Target, an N-acetyltransferase domain-containing protein from Maritalea: MKIIRATLEAFDEQLDQLIEILQHTVNNGAAVGFIAPLSAERATQFWQETIRPAVASGDRALFLALEEGRAVGTAQLILGMPDNQPHRGEVSKMMVHPDHRRKGIAHQLIARLEEEARAHDRWQITLDTRTGGGAEPFYHRMGYKVAGIIPNFGKNATDDAFHATTYMYKTLDERRCQQAG

Starting design, a 66-residue minibinder: MERIYREAANFLAYLDEEEGDLAEELMRRLRERGASEAETRARLDAFMRIPAGSTDLDPFRALVAQ

Predicted complex (target, then binder):
């Protein structure tokens, strides 16, 4: 199993796997911005029309976990921050194919993402994740701290109920974190 | 009680195989001895607080053995 930062060529080669990952993730109820059932057409539009241009421009770095040359997990680092936030990056769309769980893939994806963030001088990393979901304790173990909880943040993918989101952050370089007050 | 184990099971998806096996063994032992909800929460929280990236599994094994 290998973690890469995707080139556009790698993105194009793995598009079918990315579509499948997103569909399985959403259709199993994960809170990644979509409602189940997610069609292949809508998943394709997301990857091709929103993410591919952002990868091409450098606004997002896309990471792939490859097993036998096939993507089985992914995560994104958002680098395209407002001008007054040059020190920030944001984690988005961390997903592991259900058949490839329990292989430490999420840990390796986030570790690689943090390495890239450091290479871009991004030392304040933020994210949000469904409150009470499995990713929240995972990010705690990765050293992320809770900033706050917003109730009724999103609608569940698989029913009509709403869930809260937990906002989290990690300071990668405490030497850069001045007491500016 | 079933909510606590469901939350732990969702977390297991993020572990590697060795950590996951230890977490499952911890859950199995807690169920077998009929641990209280408070003890179950405390033990699983302690497991989840072991820092990620450790190559030493002894803290996990010690927690399971308790």
């Amino acid at each position: 199993m290998k973690i890469i930062r995707a080139t556009l060529e790698a993105f194009d080669e793995q598009l079918d796997q990315l579509i499948e990952i997103l569909q399985h993730t959403v259709n199993n109820g994960a809170a990644v911005g979509f409602i189940a059932p997610l069609s292949a057409e809508r998943a394709t539009q997301f990857w091709q029309e929103t993410i591919r241009p952002a990868v091409a421009s450098g606004d997002r770095a896309l990471f792939l976990a490859l097993e036998e040359g096939r993507a089985v997990g992914t995560a994104q680092l958002i680098l395209g921050m407002p001008d007054n936030q040059p020190h920030r990056g944001e984690v988005s769309k961390m997903m592991v194919h259900p058949d490839h769980r329990r292989k430490g893939i999420a840990h390796q994806l986030i570790a690689r993402l943090e390495e890239e963030a450091r290479a871009h001088d991004r030392w304040q990393i933020t994210l949000d994740t469904r409150t009470g979901g499995g990713a929240e304790p995972f990010y705690h173990r990765m050293g992320y701290k809770v900033a706050g909880i917003i109730p009724n943040f999103g609608k569940n993918a698989t029913d009509d109920a709403f869930h809260a989101t937990t906002y989290m952050y990690k300071t990668l370089d405490e030497r850069r974190c001045q007491q500016a007050g | 009680m079933e909510r606590i184990y469901r939350e732990a099971a969702n977390f297991l998806a993020y572990l590697d195989e060795e950590e996951g096996d230890l977490a499952e063994e911890l859950m199995r032992r807690l169920r077998e001895r009929g641990a209280s909800e408070a003890e179950t929460r405390a033990r699983l929280d302690a497991f989840m607080r072991i820092p990620a990236g450790s190559t030493d599994l002894d803290p996990f094994r010690a927690l399971v053995a308790q």

The site had a largely nonpolar patch, formed by target Met94, Ala106, Gly134, Ala135, Pro137 and Phe138. Beside it lay Arg141 and a positively charged loop running from Arg101 to Gly104. All structures and binding outcomes here were computed, and none was measured. Each step was made on the best design up to that point, which I call the incumbent.

Step 1 was Ala9Asp, in the binder's first helix, where the alanine had no steady contact with the target. The variant was predicted to match the incumbent, so the starting design stayed. The aspartate found no partner either, which probably explains why the added charge mattered little.

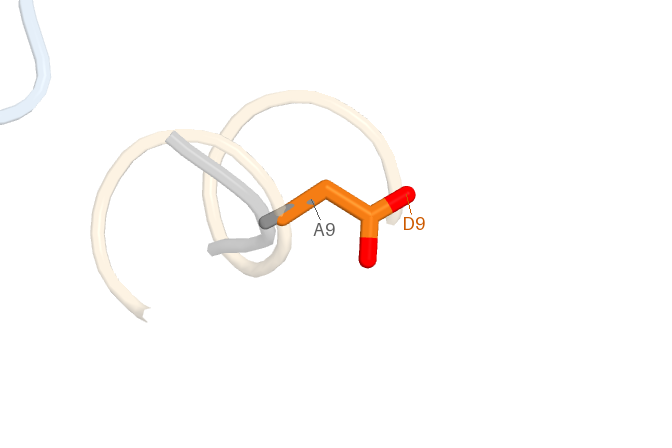
Ala9Asp, with the old side chain in gray and the new in orange; target residues are blue in these close-ups, but none is near enough to appear here. The close-ups each come from a single predicted structure, whose polar contacts are dashed; a bond that most other predictions lack is treated as absent in the text.

Step 2, Phe47Arg, replaced a third-helix residue that only grazed target Arg141. In the model, the variant performed worse than the incumbent, and it could not be placed reliably on the target. A positive charge near Arg141 may have been repelled, or the ring may have supported the binder's own fold.

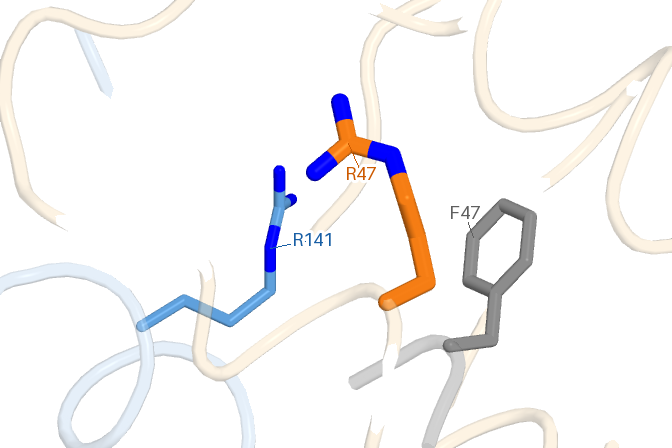
Phe47Arg near target Arg141, with the variant overlaid on the earlier pose.

Step 3 tried Tyr14Arg in the first helix. The tyrosine lay against target Met94, Ala106, Gly134, Ala135 and Phe138. The prediction placed this variant below the incumbent, with no dependable binding pose. A flexible, charged chain was presumably a poor substitute for an aromatic ring in such nonpolar surroundings.

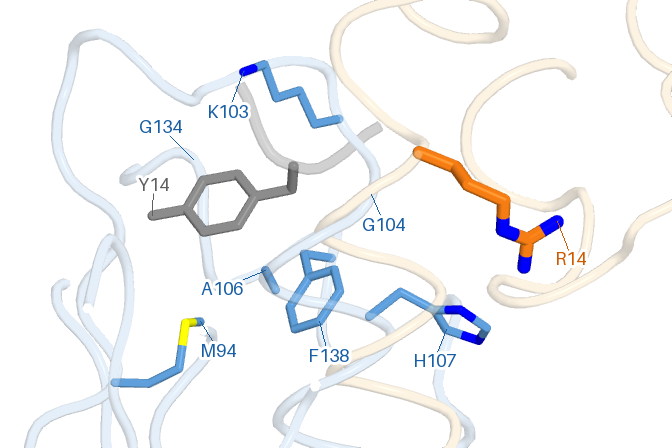
Tyr14Arg overlaid on the earlier pose, among target residues including Met94, Ala106, Gly134 and Phe138.

Step 4 combined Glu19Ala, Asp21Ser and Phe60Ile. In the second helix, Glu19 formed a salt bridge with target Arg141 and Asp21 formed one with Arg102, while Phe60 in the fourth helix just brushed Arg141. With these installed, the design was expected to be an inferior binder, and its pose was uncertain. Losing the salt bridges is a plausible cause, though no single change could be blamed.

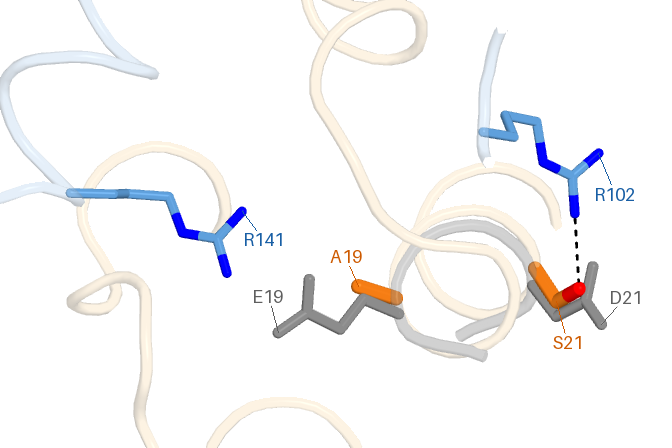
Asp21Ser and Glu19Ala with target Arg102 and Arg141.

Step 5 was Gly20Ala, at a second-helix position that scarcely reached target Arg102. This design was computed to bind about as well as the incumbent and was not kept. The new methyl group rested against Arg102, but that small contact apparently added little.

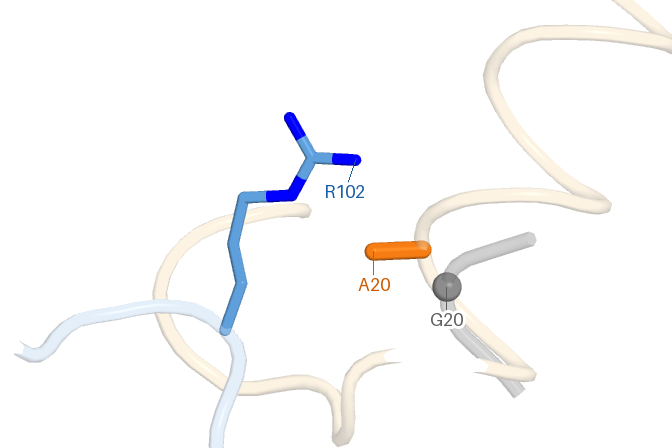
Gly20Ala beside target Arg102.

Step 6, Asn10Tyr, changed a first-helix residue in marginal contact with target Gly134. Its predicted performance was worse than the incumbent's, and no clear pose emerged. The ring may have been too large for the space next to the target's backbone.

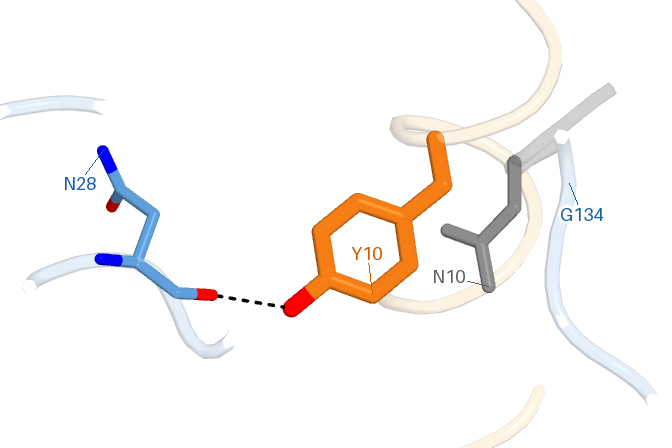
Asn10Tyr with target Asn28 and Gly134.

Step 7 made Asp16Trp in the loop after the binder's first helix, where the aspartate skimmed target Arg102, Lys103 and Gly104. The calculation put the variant below the incumbent and left its placement unresolved. Tryptophan may have crowded the spot where the two loops met.

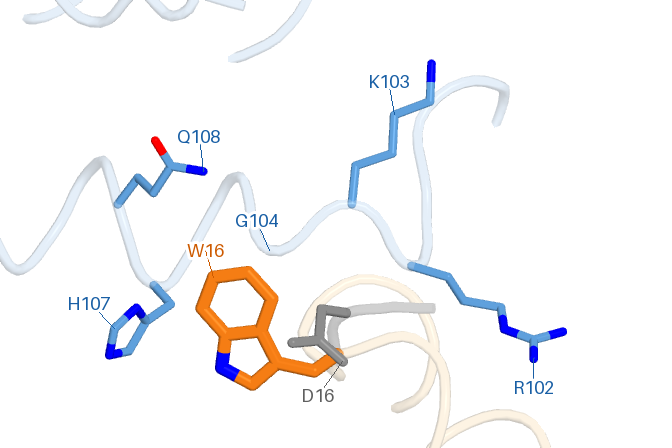
Asp16Trp beside target Arg102, Lys103, Gly104, His107 and Gln108.

Step 8 brought together Phe11Glu, Asp16His and Asp21Trp. Phe11, in the first helix, leaned on target Pro137, Phe138 and Arg141, Asp16 skimmed the charged loop, and Asp21 paired with Arg102. The result was a weaker predicted binder with no trustworthy pose. It had put a charge into a nonpolar contact and removed a salt bridge, but the effects could not be separated.

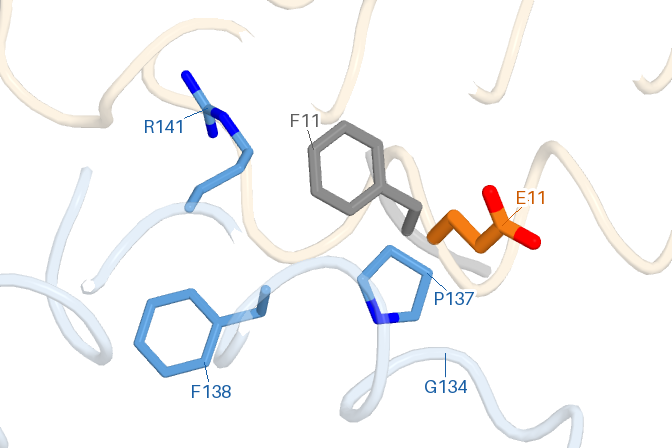
Phe11Glu with target Gly134, Pro137, Phe138 and Arg141.

Step 9 was Met48Lys, in the third helix, where the methionine rested on target Pro137. This variant was predicted to outperform the incumbent and took its place. Lysine rested on Pro137 too, as its long hydrocarbon stem allows, so the contacts did not explain the gain.

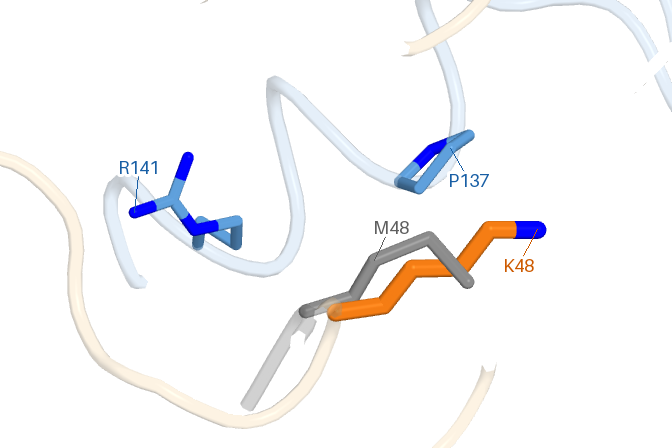
Met48Lys with target Pro137 and Arg141.

Step 10, Asp21Thr, altered only the aspartate that paired with target Arg102. In the model it performed far worse than the incumbent, and the binder had no settled position. Threonine cannot form a salt bridge, and neither could the serine or tryptophan tried here earlier, which suggests that the negative charge mattered.

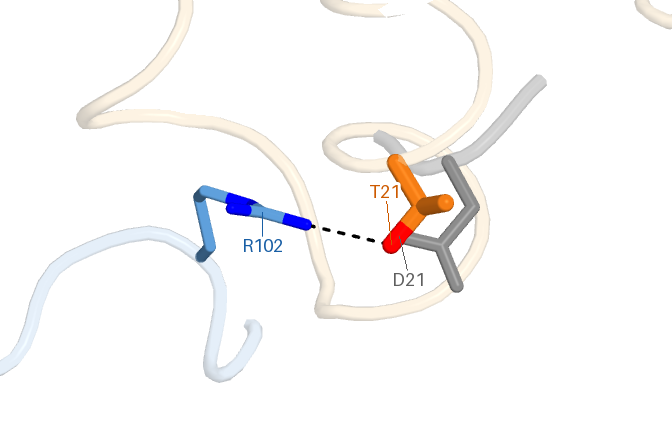
Asp21Thr beside target Arg102.

Step 11 tried Glu19Asn, replacing the salt-bridge partner of target Arg141. The prediction placed it far below the incumbent, without a reliable pose. Asparagine is polar but shorter and neutral, so it probably could not hold the arginine as glutamate had.

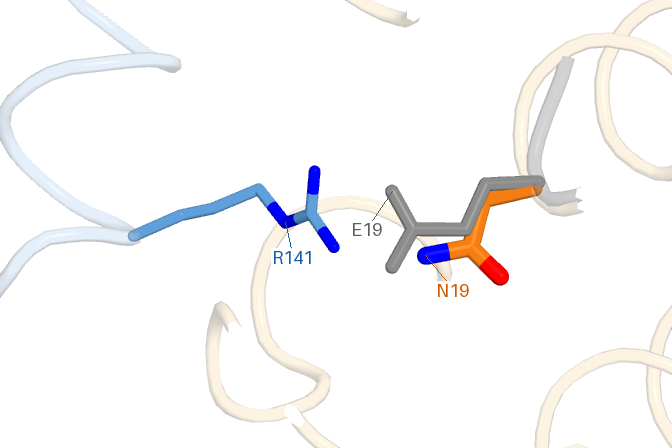
Glu19Asn near target Arg141, with the variant overlaid on the earlier pose.

Step 12 was Leu15Phe, in the binder loop, where the leucine's backbone hydrogen-bonded to that of target Gly104. With it installed, the design was expected to be a much poorer binder, and its pose was in doubt. Phenylalanine can make the same backbone bond, so the side chain's size or shape was the likelier problem.

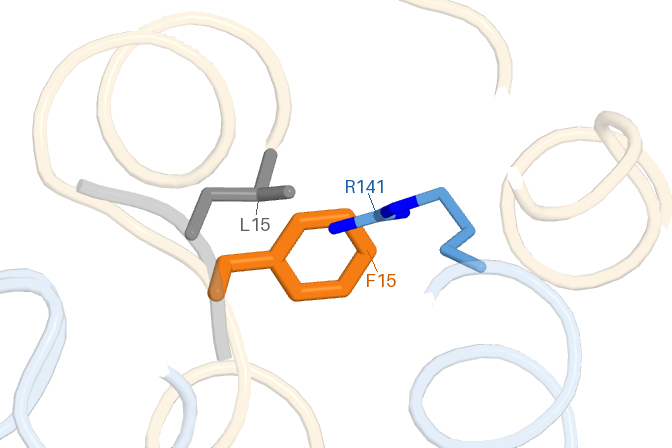
Leu15Phe with target Arg141.

Step 13, Glu19Phe, returned to the glutamate paired with target Arg141. The variant was computed to fall far short of the incumbent and could not be positioned with confidence. Aromatic rings can stack on arginine, but alanine, asparagine and phenylalanine all lacked the carboxylate, which seemed to be what this position needed.

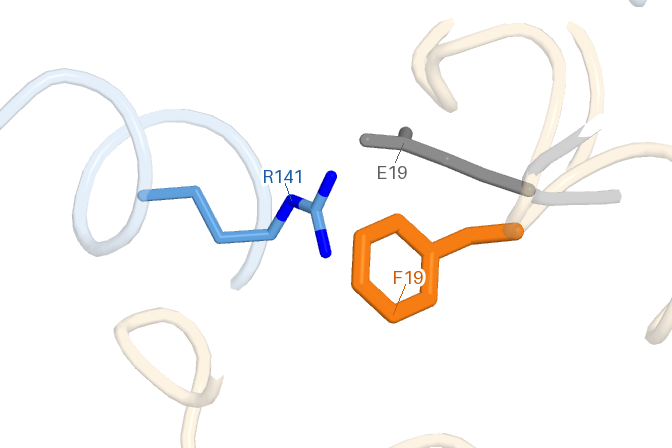
Glu19Phe beside target Arg141.

Step 14 made Leu15Gln, again at the residue whose backbone bonded to target Gly104. Its modelled performance was worse than the incumbent's. The glutamine hydrogen-bonded to Arg141, but the Gly104 bond was gone, as were binder Tyr14's contact with Ala106 and a backbone hydrogen bond from binder Glu17 to Arg102. Taken with the phenylalanine result, this suggests that leucine's particular shape helped seat the loop.

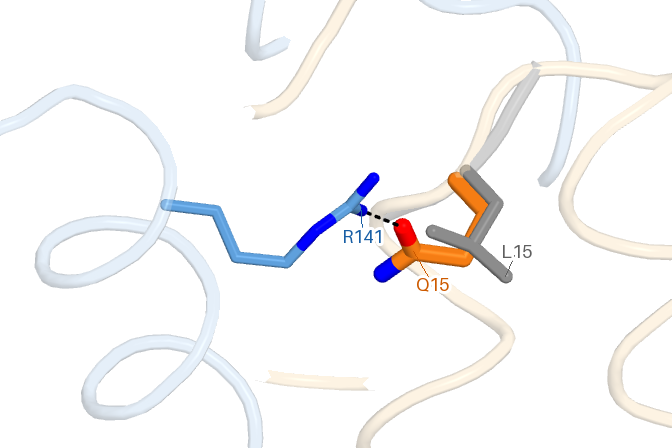
Leu15Gln with target Arg141.

Step 15 was Pro51Phe, at a third-helix position that hardly touched target Arg141. The prediction put it far above the incumbent, which it replaced. The ring settled against target Pro137, Phe138 and Arg141, and its backbone hydrogen-bonded to Arg141. Covering more of the nonpolar patch probably helped, although the whole pose also shifted. Binder Ala9, through its backbone, and Asn10 gained hydrogen bonds to Arg101, and Phe11 left Arg141 and picked up Gly134. The backbone bonds from binder Ala13 to Arg102 and from Ile50 to Arg141 were lost.

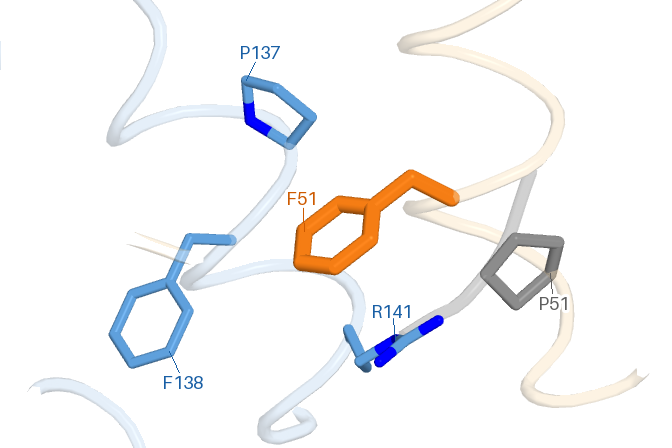
Pro51Phe with target Pro137, Phe138 and Arg141, with the old binder overlaid on the new pose.

Step 16, Leu12Tyr, changed a first-helix residue that lay against target Arg101 and Arg102 and shared a backbone hydrogen bond with the latter. It was expected to be an equivalent binder, so the leucine stayed. Tyrosine made the same contacts, suggesting that either side chain could lie along the arginines.

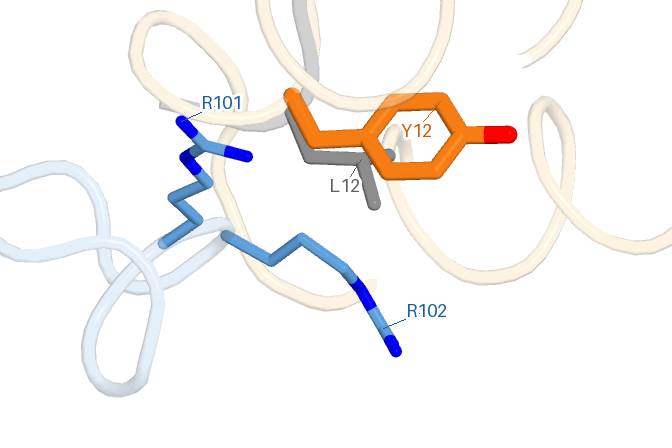
Leu12Tyr with target Arg101 and Arg102.

Step 17 combined Asp16Asn, Gly20Ala and Ala23Leu. Asp16 skimmed target Arg102, Lys103 and Gly104, Gly20 scarcely reached Arg102, and Ala23 in the second helix had no steady target contact. This design was predicted to outperform the incumbent, and all three changes were carried forward. Asn16 still only skimmed the loop, Ala20 rested on Arg102, and Leu23 stayed off the target. Binder Glu24 stopped packing against Arg102 but kept its salt bridge to it. A steadier second helix may have helped, but no one change can take the credit, and Gly20Ala alone had made little difference on an earlier design.

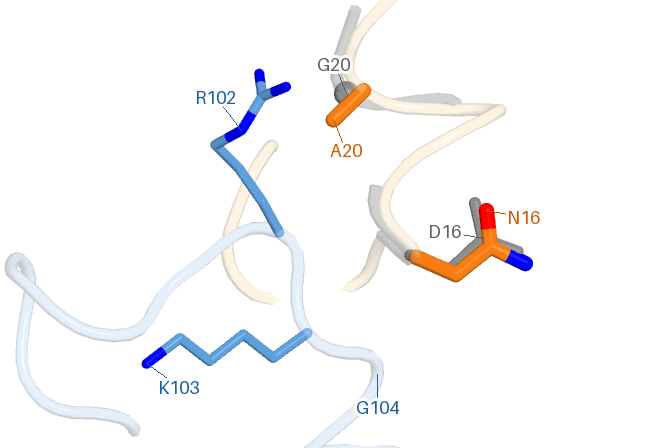
Asp16Asn and Gly20Ala with target Arg102, Lys103 and Gly104.

Step 18 was Phe11Ser, at a ring that by then sat against target Gly134 and Pro137. In the model, the variant performed far worse than the incumbent. Serine only grazed Gly134, while binder Asn10 lost its bond to Arg101 and Tyr14 lost contact with Met94. Binder Ala13 gained contact with Val96, Ala52 with His140, and Lys48 bonded to the backbone of Gly132, but these evidently did not compensate. The ring had probably both covered the patch and kept the first helix seated.

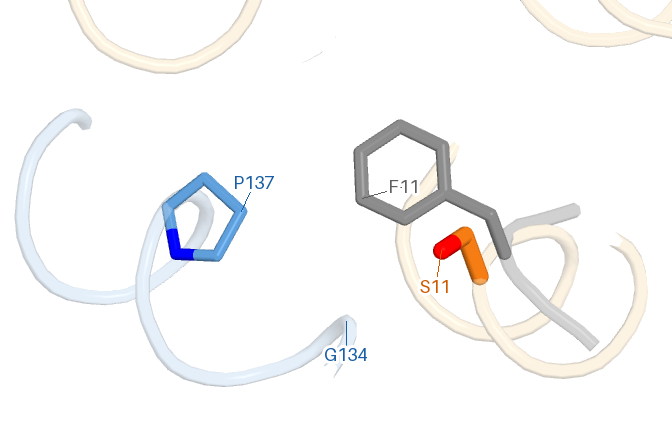
Phe11Ser with target Gly134 and Pro137.

The best design overall came from step 17 and carried Asp16Asn, Gly20Ala, Ala23Leu, Met48Lys and Pro51Phe. It was predicted to bind far better than the starting design, with a confidently modelled interface.

Final sequence: MERIYREAANFLAYLNEEEADLLEELMRRLRERGASEAETRARLDAFKRIFAGSTDLDPFRALVAQ

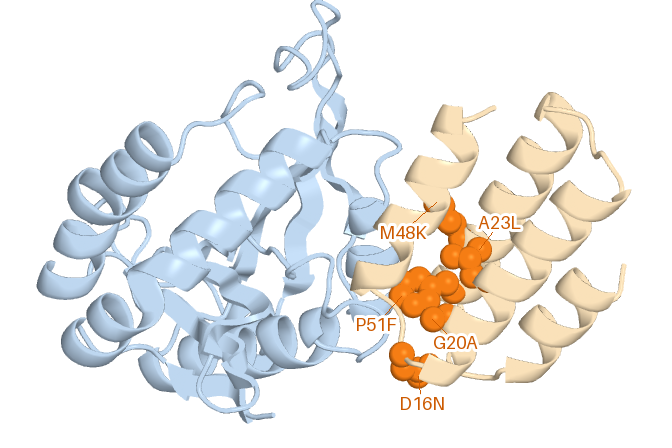
The final complex, with the target in pale blue, the binder in pale orange and the side chains that differ from the start as orange spheres.

For this target, the predictions favored aromatic side chains over the nonpolar patch: binder Tyr14 against Met94, Ala106, Gly134, Ala135 and Phe138, Phe11 against Gly134 and Pro137, and Phe51 against Pro137, Phe138 and Arg141. They also favored acidic partners for the flanking arginines, with binder Glu19 facing Arg141 and Asp21 facing Arg102, alongside the untested Glu24. Backbone hydrogen bonds from binder residues 12, 15 and 17 held the target's charged loop. Leucine was preferred at binder position 15 and lysine over methionine at 48, while 12 accepted leucine or tyrosine.

The changes to avoid, by the same predictions, were removing the charge at binder position 19 or 21, replacing the rings at 11, 14 or 47 with polar or charged side chains, and putting large aromatics at 10, 15 or 16.